The target is the DNA mimic protein DMP19 C-terminal domain-containing protein from Nocardioides marmoriginsengisoli.

Target sequence: MPGRPVPGARRRLRGTRQPRLTPEMSEDDRVDPFLLPAPASATGSFRYVFEHLATTIAAEPSSYDALSPDQHIVLALGTLRRDVSADGFGGYLGNVGRDRALDAQAAASLIGHAWQVLISAAVDRDPSDDFRDLDSVFADLEDDQSVDAVLDEYVWATRDAFFG

Starting minibinder sequence: MSIKDLIALLKVNKTIKGKTDDPDEIDGDFEKIMELIKPVAPDINDEDYDIIVEKMKEYLSEEDFYKTLKYLEEQIKKAKKNQ

A model of the two together, with the target as the first chain:
Amino acid sequence: MPGRPVPGARRRLRGTRQPRLTPEMSEDDRVDPFLLPAPASATGSFRYVFEHLATTIAAEPSSYDALSPDQHIVLALGTLRRDVSADGFGGYLGNVGRDRALDAQAAASLIGHAWQVLISAAVDRDPSDDFRDLDSVFADLEDDQSVDAVLDEYVWATRDAFFG
Amino acid sequence: MSIKDLIALLKVNKTIKGKTDDPDEIDGDFEKIMELIKPVAPDINDEDYDIIVEKMKEYLSEEDFYKTLKYLEEQIKKAKKNQ
Repeated sequence: MPGRPVPGARRRLRGTRQPRLTPEMSEDDRVDPFLLPAPASATGSFRYVFEHLATTIAAEPSSYDALSPDQHIVLALGTLRRDVSADGFGGYLGNVGRDRALDAQAAASLIGHAWQVLISAAVDRDPSDDFRDLDSVFADLEDDQSVDAVLDEYVWATRDAFFG
Repeated sequence: MSIKDLIALLKVNKTIKGKTDDPDEIDGDFEKIMELIKPVAPDINDEDYDIIVEKMKEYLSEEDFYKTLKYLEEQIKKAKKNQ
């Protein structure tokens, strides 16, 4: 077999020559915008991923449908925890609407059935009602359970979905 | 499953019963409480037992309390026999 051209002998724009520094064909053009550099440990990984997803979706809301199931779970639970802590269930439901609250209710199976029942009760309540009793229970569950540790372990166990 | 998960569900169930009178919702929550007792029963020590019974009395109706207590004691006894 006579020699054939070596395909791609000079690979990629990876720091070889000046004129080839344009990013049009670089590996950066194929990077999933939702993936992050891996952190050093599981601790804090849920918040780290959530804040990136929340920022990305705020900048481009149409990207919501492109999230993987695991990314969707992190966004749903992070948004629930942030908004209820800041504004209560009334504020949370006003911000995300019923459909996204039900997504959070399904995702809450990761942290326990009590959370799922609590979210369902909030979703079923008249929007004009007082949510302070449910808000109080939410705060109690946050204080009494190790939700951060559970969610950090989830993110770390499924880290291929979040880090690249 | 943990004892904390059981106590959390008892608390949520009580709060919801104070705002709703939906029989289907009430039945579904109670069945889940019963389902949580079974995996917890092998790990209940005397102090845990007293705490669980106190929370059951605080959060359940009288009828549900006695039904749940009977089931709890059956599951503890069953767990001891299997050791």

Nothing here was measured: every structure and every effect on binding is a computed prediction.

Is binding likely to get better or worse with A8→R? The binder's A8, in helix 1, only grazes target A114, L141 and Q145.

Result: Most likely neither. The arginine lies against target L141 and Q145 and forms a salt bridge with D144, while binder K32 loses its contact with target H113. Gain and loss may cancel, and the starting design remains the parent sequence.

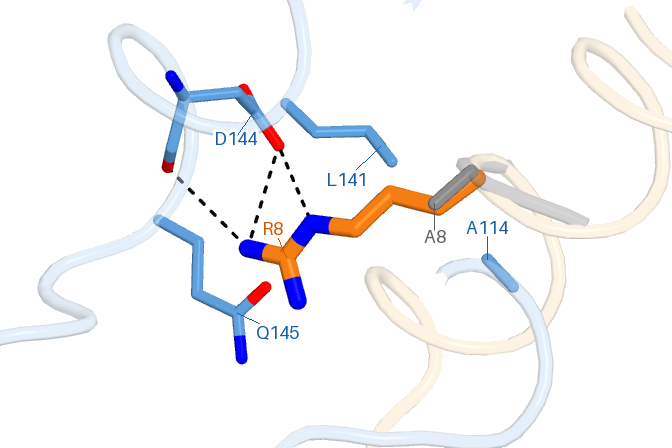
A8→R beside target A114, L141, D144 and Q145, with the old side chain gray, the new one orange and target residues blue. Each close-up shows one of several predicted models, with close polar atoms joined by dashes; only those that persist from model to model count as bonds in the text.

What does K4→H + K32→D do to the interaction? Binder K4, in helix 1, brushes target D144 and Q145, and K32, in helix 2, rests against target H113.

Result: Nothing notable; the interaction is predicted to hold. H4 stays as peripheral as the lysine was, and D32 only skims target H113. Neither lysine seems essential, but the parent sequence is kept.

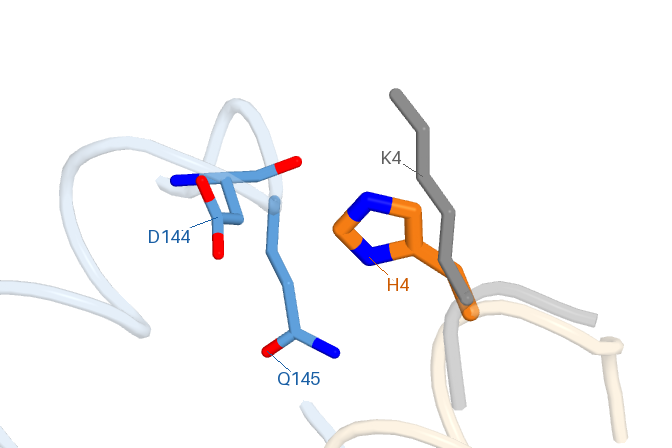
K4→H beside target D144 and Q145.

Is binding impaired by T15→I + K19→R + K32→N? Binder T15, in helix 1, contacts target D133 and V137. K19, in the following loop, lies against target D133 and the similarly charged R125, and K32 meets target H113.

Result: Not at all; it is predicted to be enhanced, and this variant becomes the parent sequence. I15 sits against target D133 and L134, R19 stays beside R125 but forms a salt bridge with D129, and N32 lightly touches H113 and V117. Elsewhere, binder A8 settles on target L141 and K11 hydrogen-bonds to target S136, though L9 leaves target H113 and D5 nears the negative target D144. Nonpolar packing and the new salt bridge plausibly help, but no substitution can be credited alone.

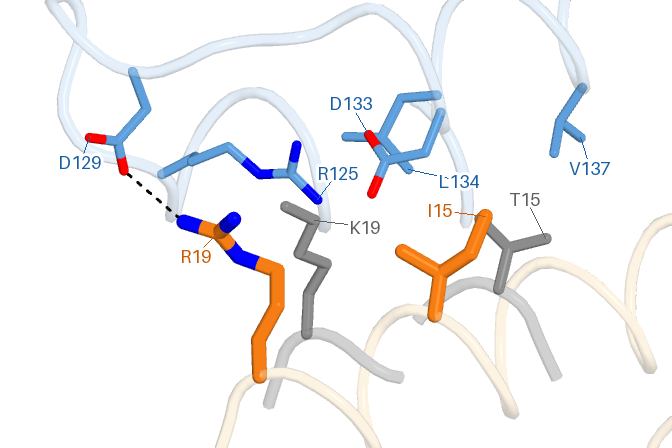
T15→I and K19→R among target R125, D129, D133, L134 and V137.

Which label fits K4→N + I15→S: beneficial, detrimental or neutral? Binder K4 is in slight contact with target L141, D143 and D144, while I15 nestles against target D133 and L134.

Result: Strongly detrimental, by prediction. No reliable bound arrangement emerges. Since histidine was tolerated at position 4, suspicion falls on the small, polar serine, which offers target L134 little nonpolar surface. The pair is dropped.

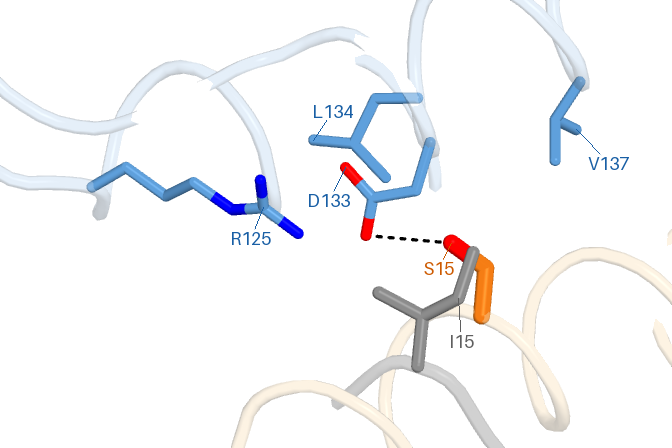
I15→S with target R125, D133, L134 and V137.

Is the L9→F + K11→A variant a stronger binder than the parent sequence? In binder helix 1, L9 covers target A114 and V117. K11 lies along target V137, hydrogen-bonds to S136 and forms a salt bridge with D140.

Result: No, it is predicted to be far weaker, and its position on the target is uncertain. Alanine cannot supply the lysine's polar interactions, and phenylalanine may fit the leucine's site poorly. Either could be responsible, and neither is kept.

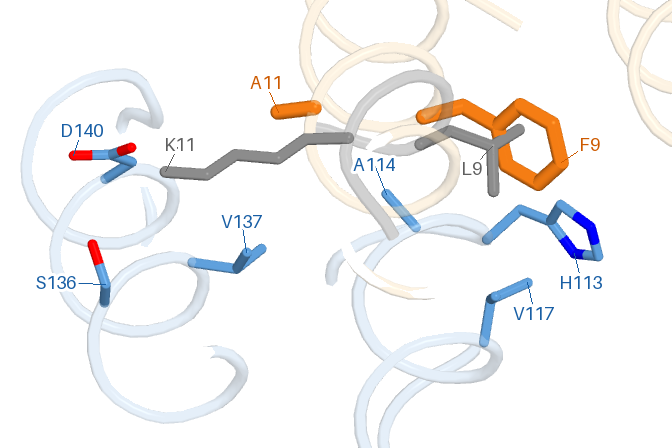
L9→F and K11→A with target H113, A114, V117, S136, V137 and D140.

Does binding get better or worse with D5→M + I15→R? Binder D5, in helix 1, sits near the like charge of target D144, and I15 contacts target D133 and L134.

Result: Much worse, most likely. The variant cannot be placed with confidence and is discarded. Removing a charge repulsion sounds helpful, but a long, charged arginine may be a poor partner for target L134, even with aspartates nearby. The methionine's share is unknown.

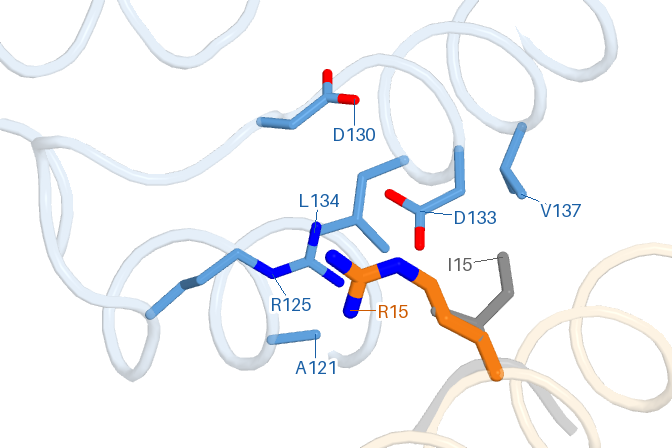
I15→R, with the variant overlaid on the earlier design's pose, near target A121, R125, D130, D133, L134 and V137.

What does R19→W do to the interaction? The binder's loop arginine leans on target R125 and pairs with target D129.

Result: It is predicted to loosen the interaction greatly, leaving no dependable binding mode. This lone substitution marks position 19 as sensitive. Tryptophan is rigid and uncharged, so it probably cannot replace a flexible, positive side chain among the target's aspartates. R19 stays.

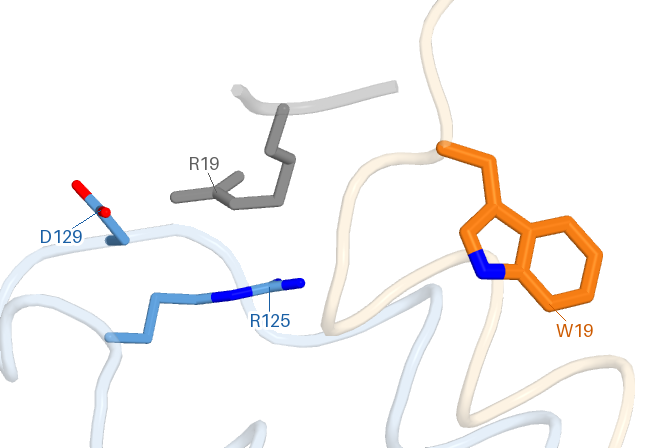
R19→W, with the variant superimposed on the earlier design's pose, beside target R125 and D129.

Is binding impaired by D5→E + Y59→G? Binder D5 is close to the negative target D144, while Y59, in helix 3, has no consistent contact with the target.

Result: Yes, it is predicted to be impaired, and the bound geometry is too uncertain for contacts to explain why. Glycine removes a large side chain and favors helices poorly, so it could unsettle the binder's own fold. This pair alone cannot settle the cause, and the parent sequence stands.

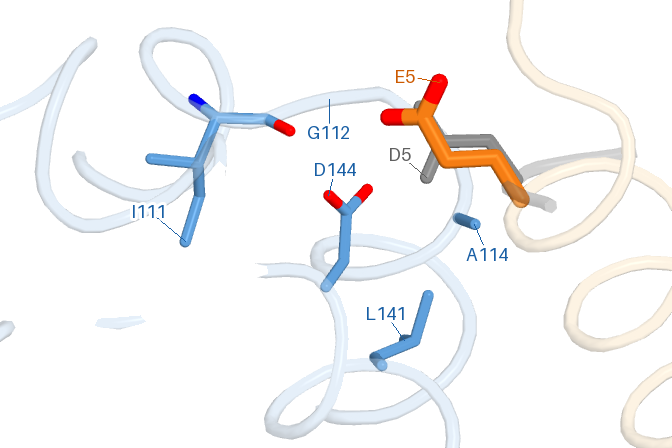
D5→E with target I111, G112, A114, L141 and D144.

Is M1→S + D5→W + A8→W beneficial, detrimental or neutral? Binder M1, at the chain's start, touches target H113, D5 is near target D144, and A8 rests on target L141.

Result: Markedly detrimental in the prediction, with no convincing placement on the target. Two rigid rings on the same face of helix 1 may keep it from seating, although the substitutions are not separated here. None is carried forward.

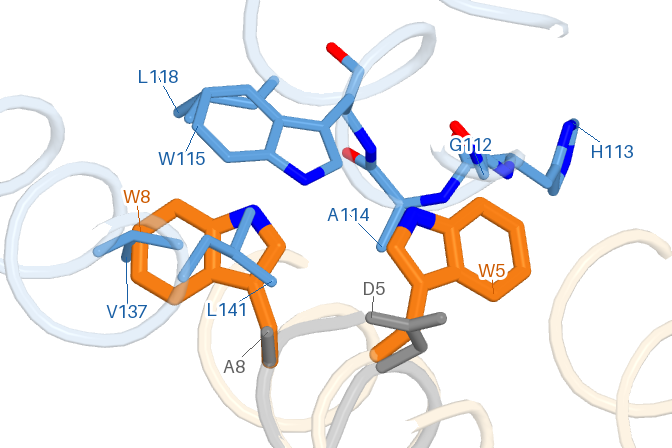
D5→W and A8→W, with the variant overlaid on the earlier design's pose, near target G112, H113, A114, W115, L118, V137 and L141.

Is the variant with D5→E alone a stronger binder than the parent sequence? Binder D5 still has only its like-charged neighbor, target D144.

Result: Yes, it is predicted to be stronger, and it becomes the parent sequence. E5 hydrogen-bonds to the backbone of target H113 and A114 and lies against A114 and L141. Binder K4 gains contact with target D144, while V12 loses target V137. The extra methylene probably lets the carboxylate reach the start of a target helix, where free backbone NH groups welcome a negative charge. This also points to Y59→G as the cause of the earlier loss.

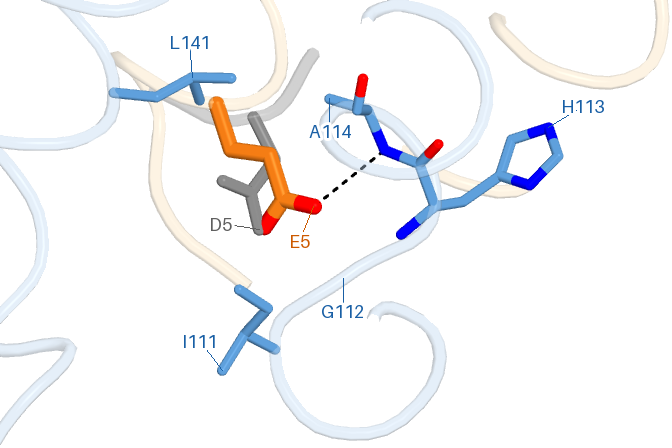
D5→E with target I111, G112, H113, A114 and L141.

Would binding be better or worse with E5→Q + I15→V + R19→E? Binder E5 holds the backbone of target H113 and A114 and touches L141, I15 meets target D133 and L134, and R19 contacts target R125 and pairs with D129.

Result: Far worse, most likely, so the variant is set aside. Q5 keeps target L141 but bonds to the backbone of I111 instead. V15 retains the isoleucine's partners, and binder V12 regains target V137. E19 forms a salt bridge with target R125 but gives up D129 and approaches the negative D133. The charge changes at 5 and 19 are the likeliest causes, though neither is tested alone.

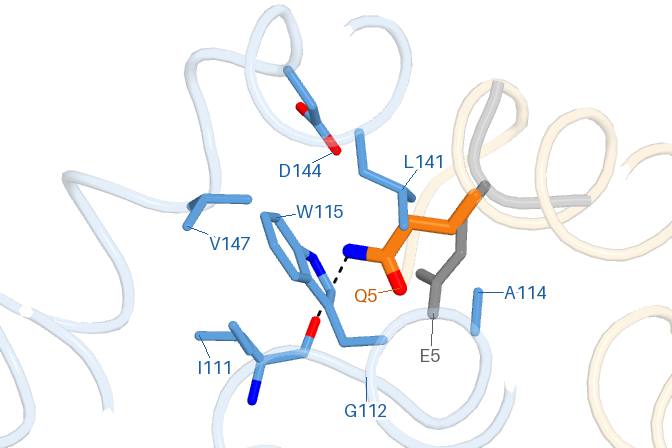
E5→Q with target I111, G112, A114, W115, L141, D144 and V147.

What does M1→S + N13→Y do to the interaction? Binder M1 now has no lasting target contact, and N13, in helix 1, just reaches target V117.

Result: It is predicted to tighten the interaction, and both substitutions enter the parent sequence. The backbone of S1 hydrogen-bonds to target D144, Y13 lies against target V117, and binder V12 returns to target V137. The ring may cover the valine better than asparagine did, but the terminal hydrogen bond could also contribute.

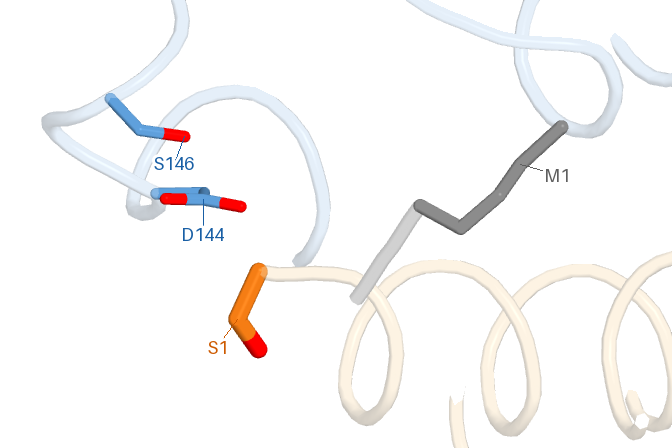
M1→S, with the old binder overlaid on the new pose, beside target D144 and S146.

Is binding impaired by L9→I + D29→I? Binder L9 contacts target A114 and V117, while D29, in helix 2, makes no regular contact.

Result: Not at all; the prediction is enhanced binding, and this is the new parent sequence. I9 keeps the same partners and I29 grazes target V117, while binder V12 and I16 lose target L118 and A121, respectively. These contacts do not readily explain the gain. Replacing a charge near target V117 with a nonpolar group may help.

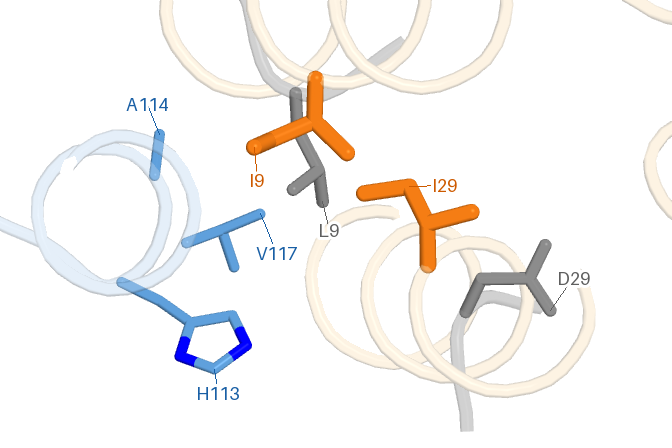
L9→I and D29→I near target H113, A114 and V117.

Which label suits N32→Q + K57→L + D64→E: beneficial, detrimental or neutral? Binder N32 now hydrogen-bonds to target H113 and contacts both H113 and V117. K57 in helix 3 and D64 in helix 4 do not steadily engage the target.

Result: Neutral, as predicted binding goes. Q32 keeps target V117 but loses H113, and L57 and E64 remain out of steady contact. The hydrogen bond appears dispensable, and the parent sequence is unchanged.

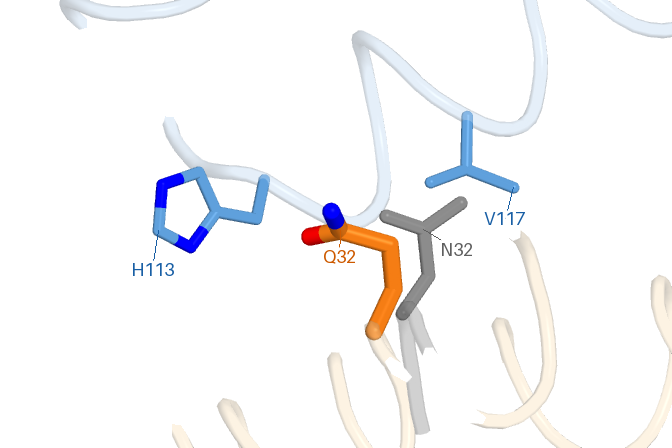
N32→Q beside target H113 and V117.

Is the L36→D + L60→F variant a stronger binder than the parent sequence? Binder L36, in helix 2, rests on target H113, and L60, in a loop, has no persistent target contact.

Result: No, it is predicted to be weaker and is not kept. D36 hydrogen-bonds to target H113 and touches V117, while F60 stays off the interface. Binder K4 gains a salt bridge with target D144 and V12 gains target V117 and L118, but S1 and N32 lose their hydrogen bonds. A charge may suit this spot less well than leucine, though F60 could also disturb the fold.

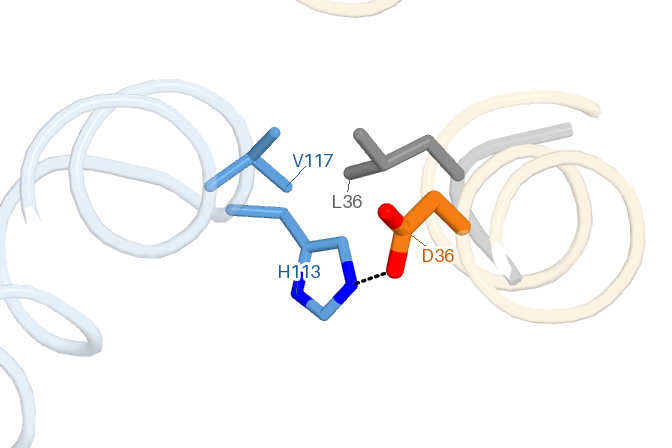
L36→D, with the old binder superimposed on the new pose, beside target H113 and V117.

Does binding get better or worse with K11→Y? Binder K11 runs along target V137 and forms a salt bridge with target D140.

Result: Much worse, most likely, with no trustworthy bound structure, so K11 stays. Both tyrosine here and alanine earlier remove the positive charge, which suggests that the pairing with target D140 matters.

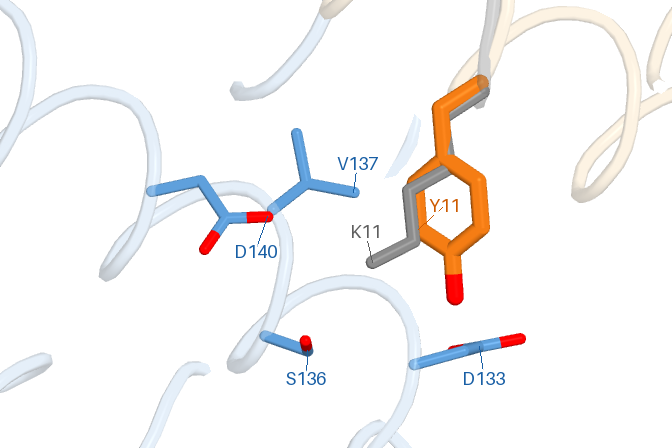
K11→Y with target D133, S136, V137 and D140.

The best design carries M1→S + D5→E + L9→I + N13→Y + T15→I + K19→R + D29→I + K32→N. It is predicted to bind far better than the starting design, with a confidently modelled interface.

Final sequence: SSIKELIAILKVYKIIKGRTDDPDEIDGIFENIMELIKPVAPDINDEDYDIIVEKMKEYLSEEDFYKTLKYLEEQIKKAKKNQ

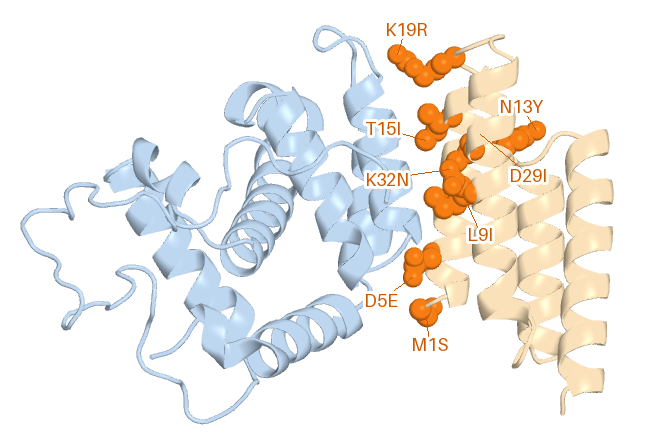
The final complex, with the target pale blue, the binder pale orange and side chains that differ from the start shown as orange spheres.

Against this target, the predictions favor a binder helix with a nonpolar face and well-placed charges. The clearest preferences, each from a single substitution, are for glutamate at binder position 5 to reach the backbone of target H113 and A114, lysine at 11 for target D140, and arginine at 19 for target D129. Between them, binder A8, I9, V12 and I15 offer small or branched nonpolar side chains to target L141, A114, V117, V137 and L134. Binder L36 and N32 add contact around target H113, with some latitude at 32, and the S1 backbone bonds to target D144. Y13 and I29 each arrive in a favored pair, without individual proof of benefit.

The predictions disfavor aromatic replacements at binder positions 11 and 19. Evidence from combined substitutions also argues against large rings at 5, 8 and 9, serine or arginine at 15, acidic residues at 19 and 36, and glycine at 59, even though that position lies off the interface.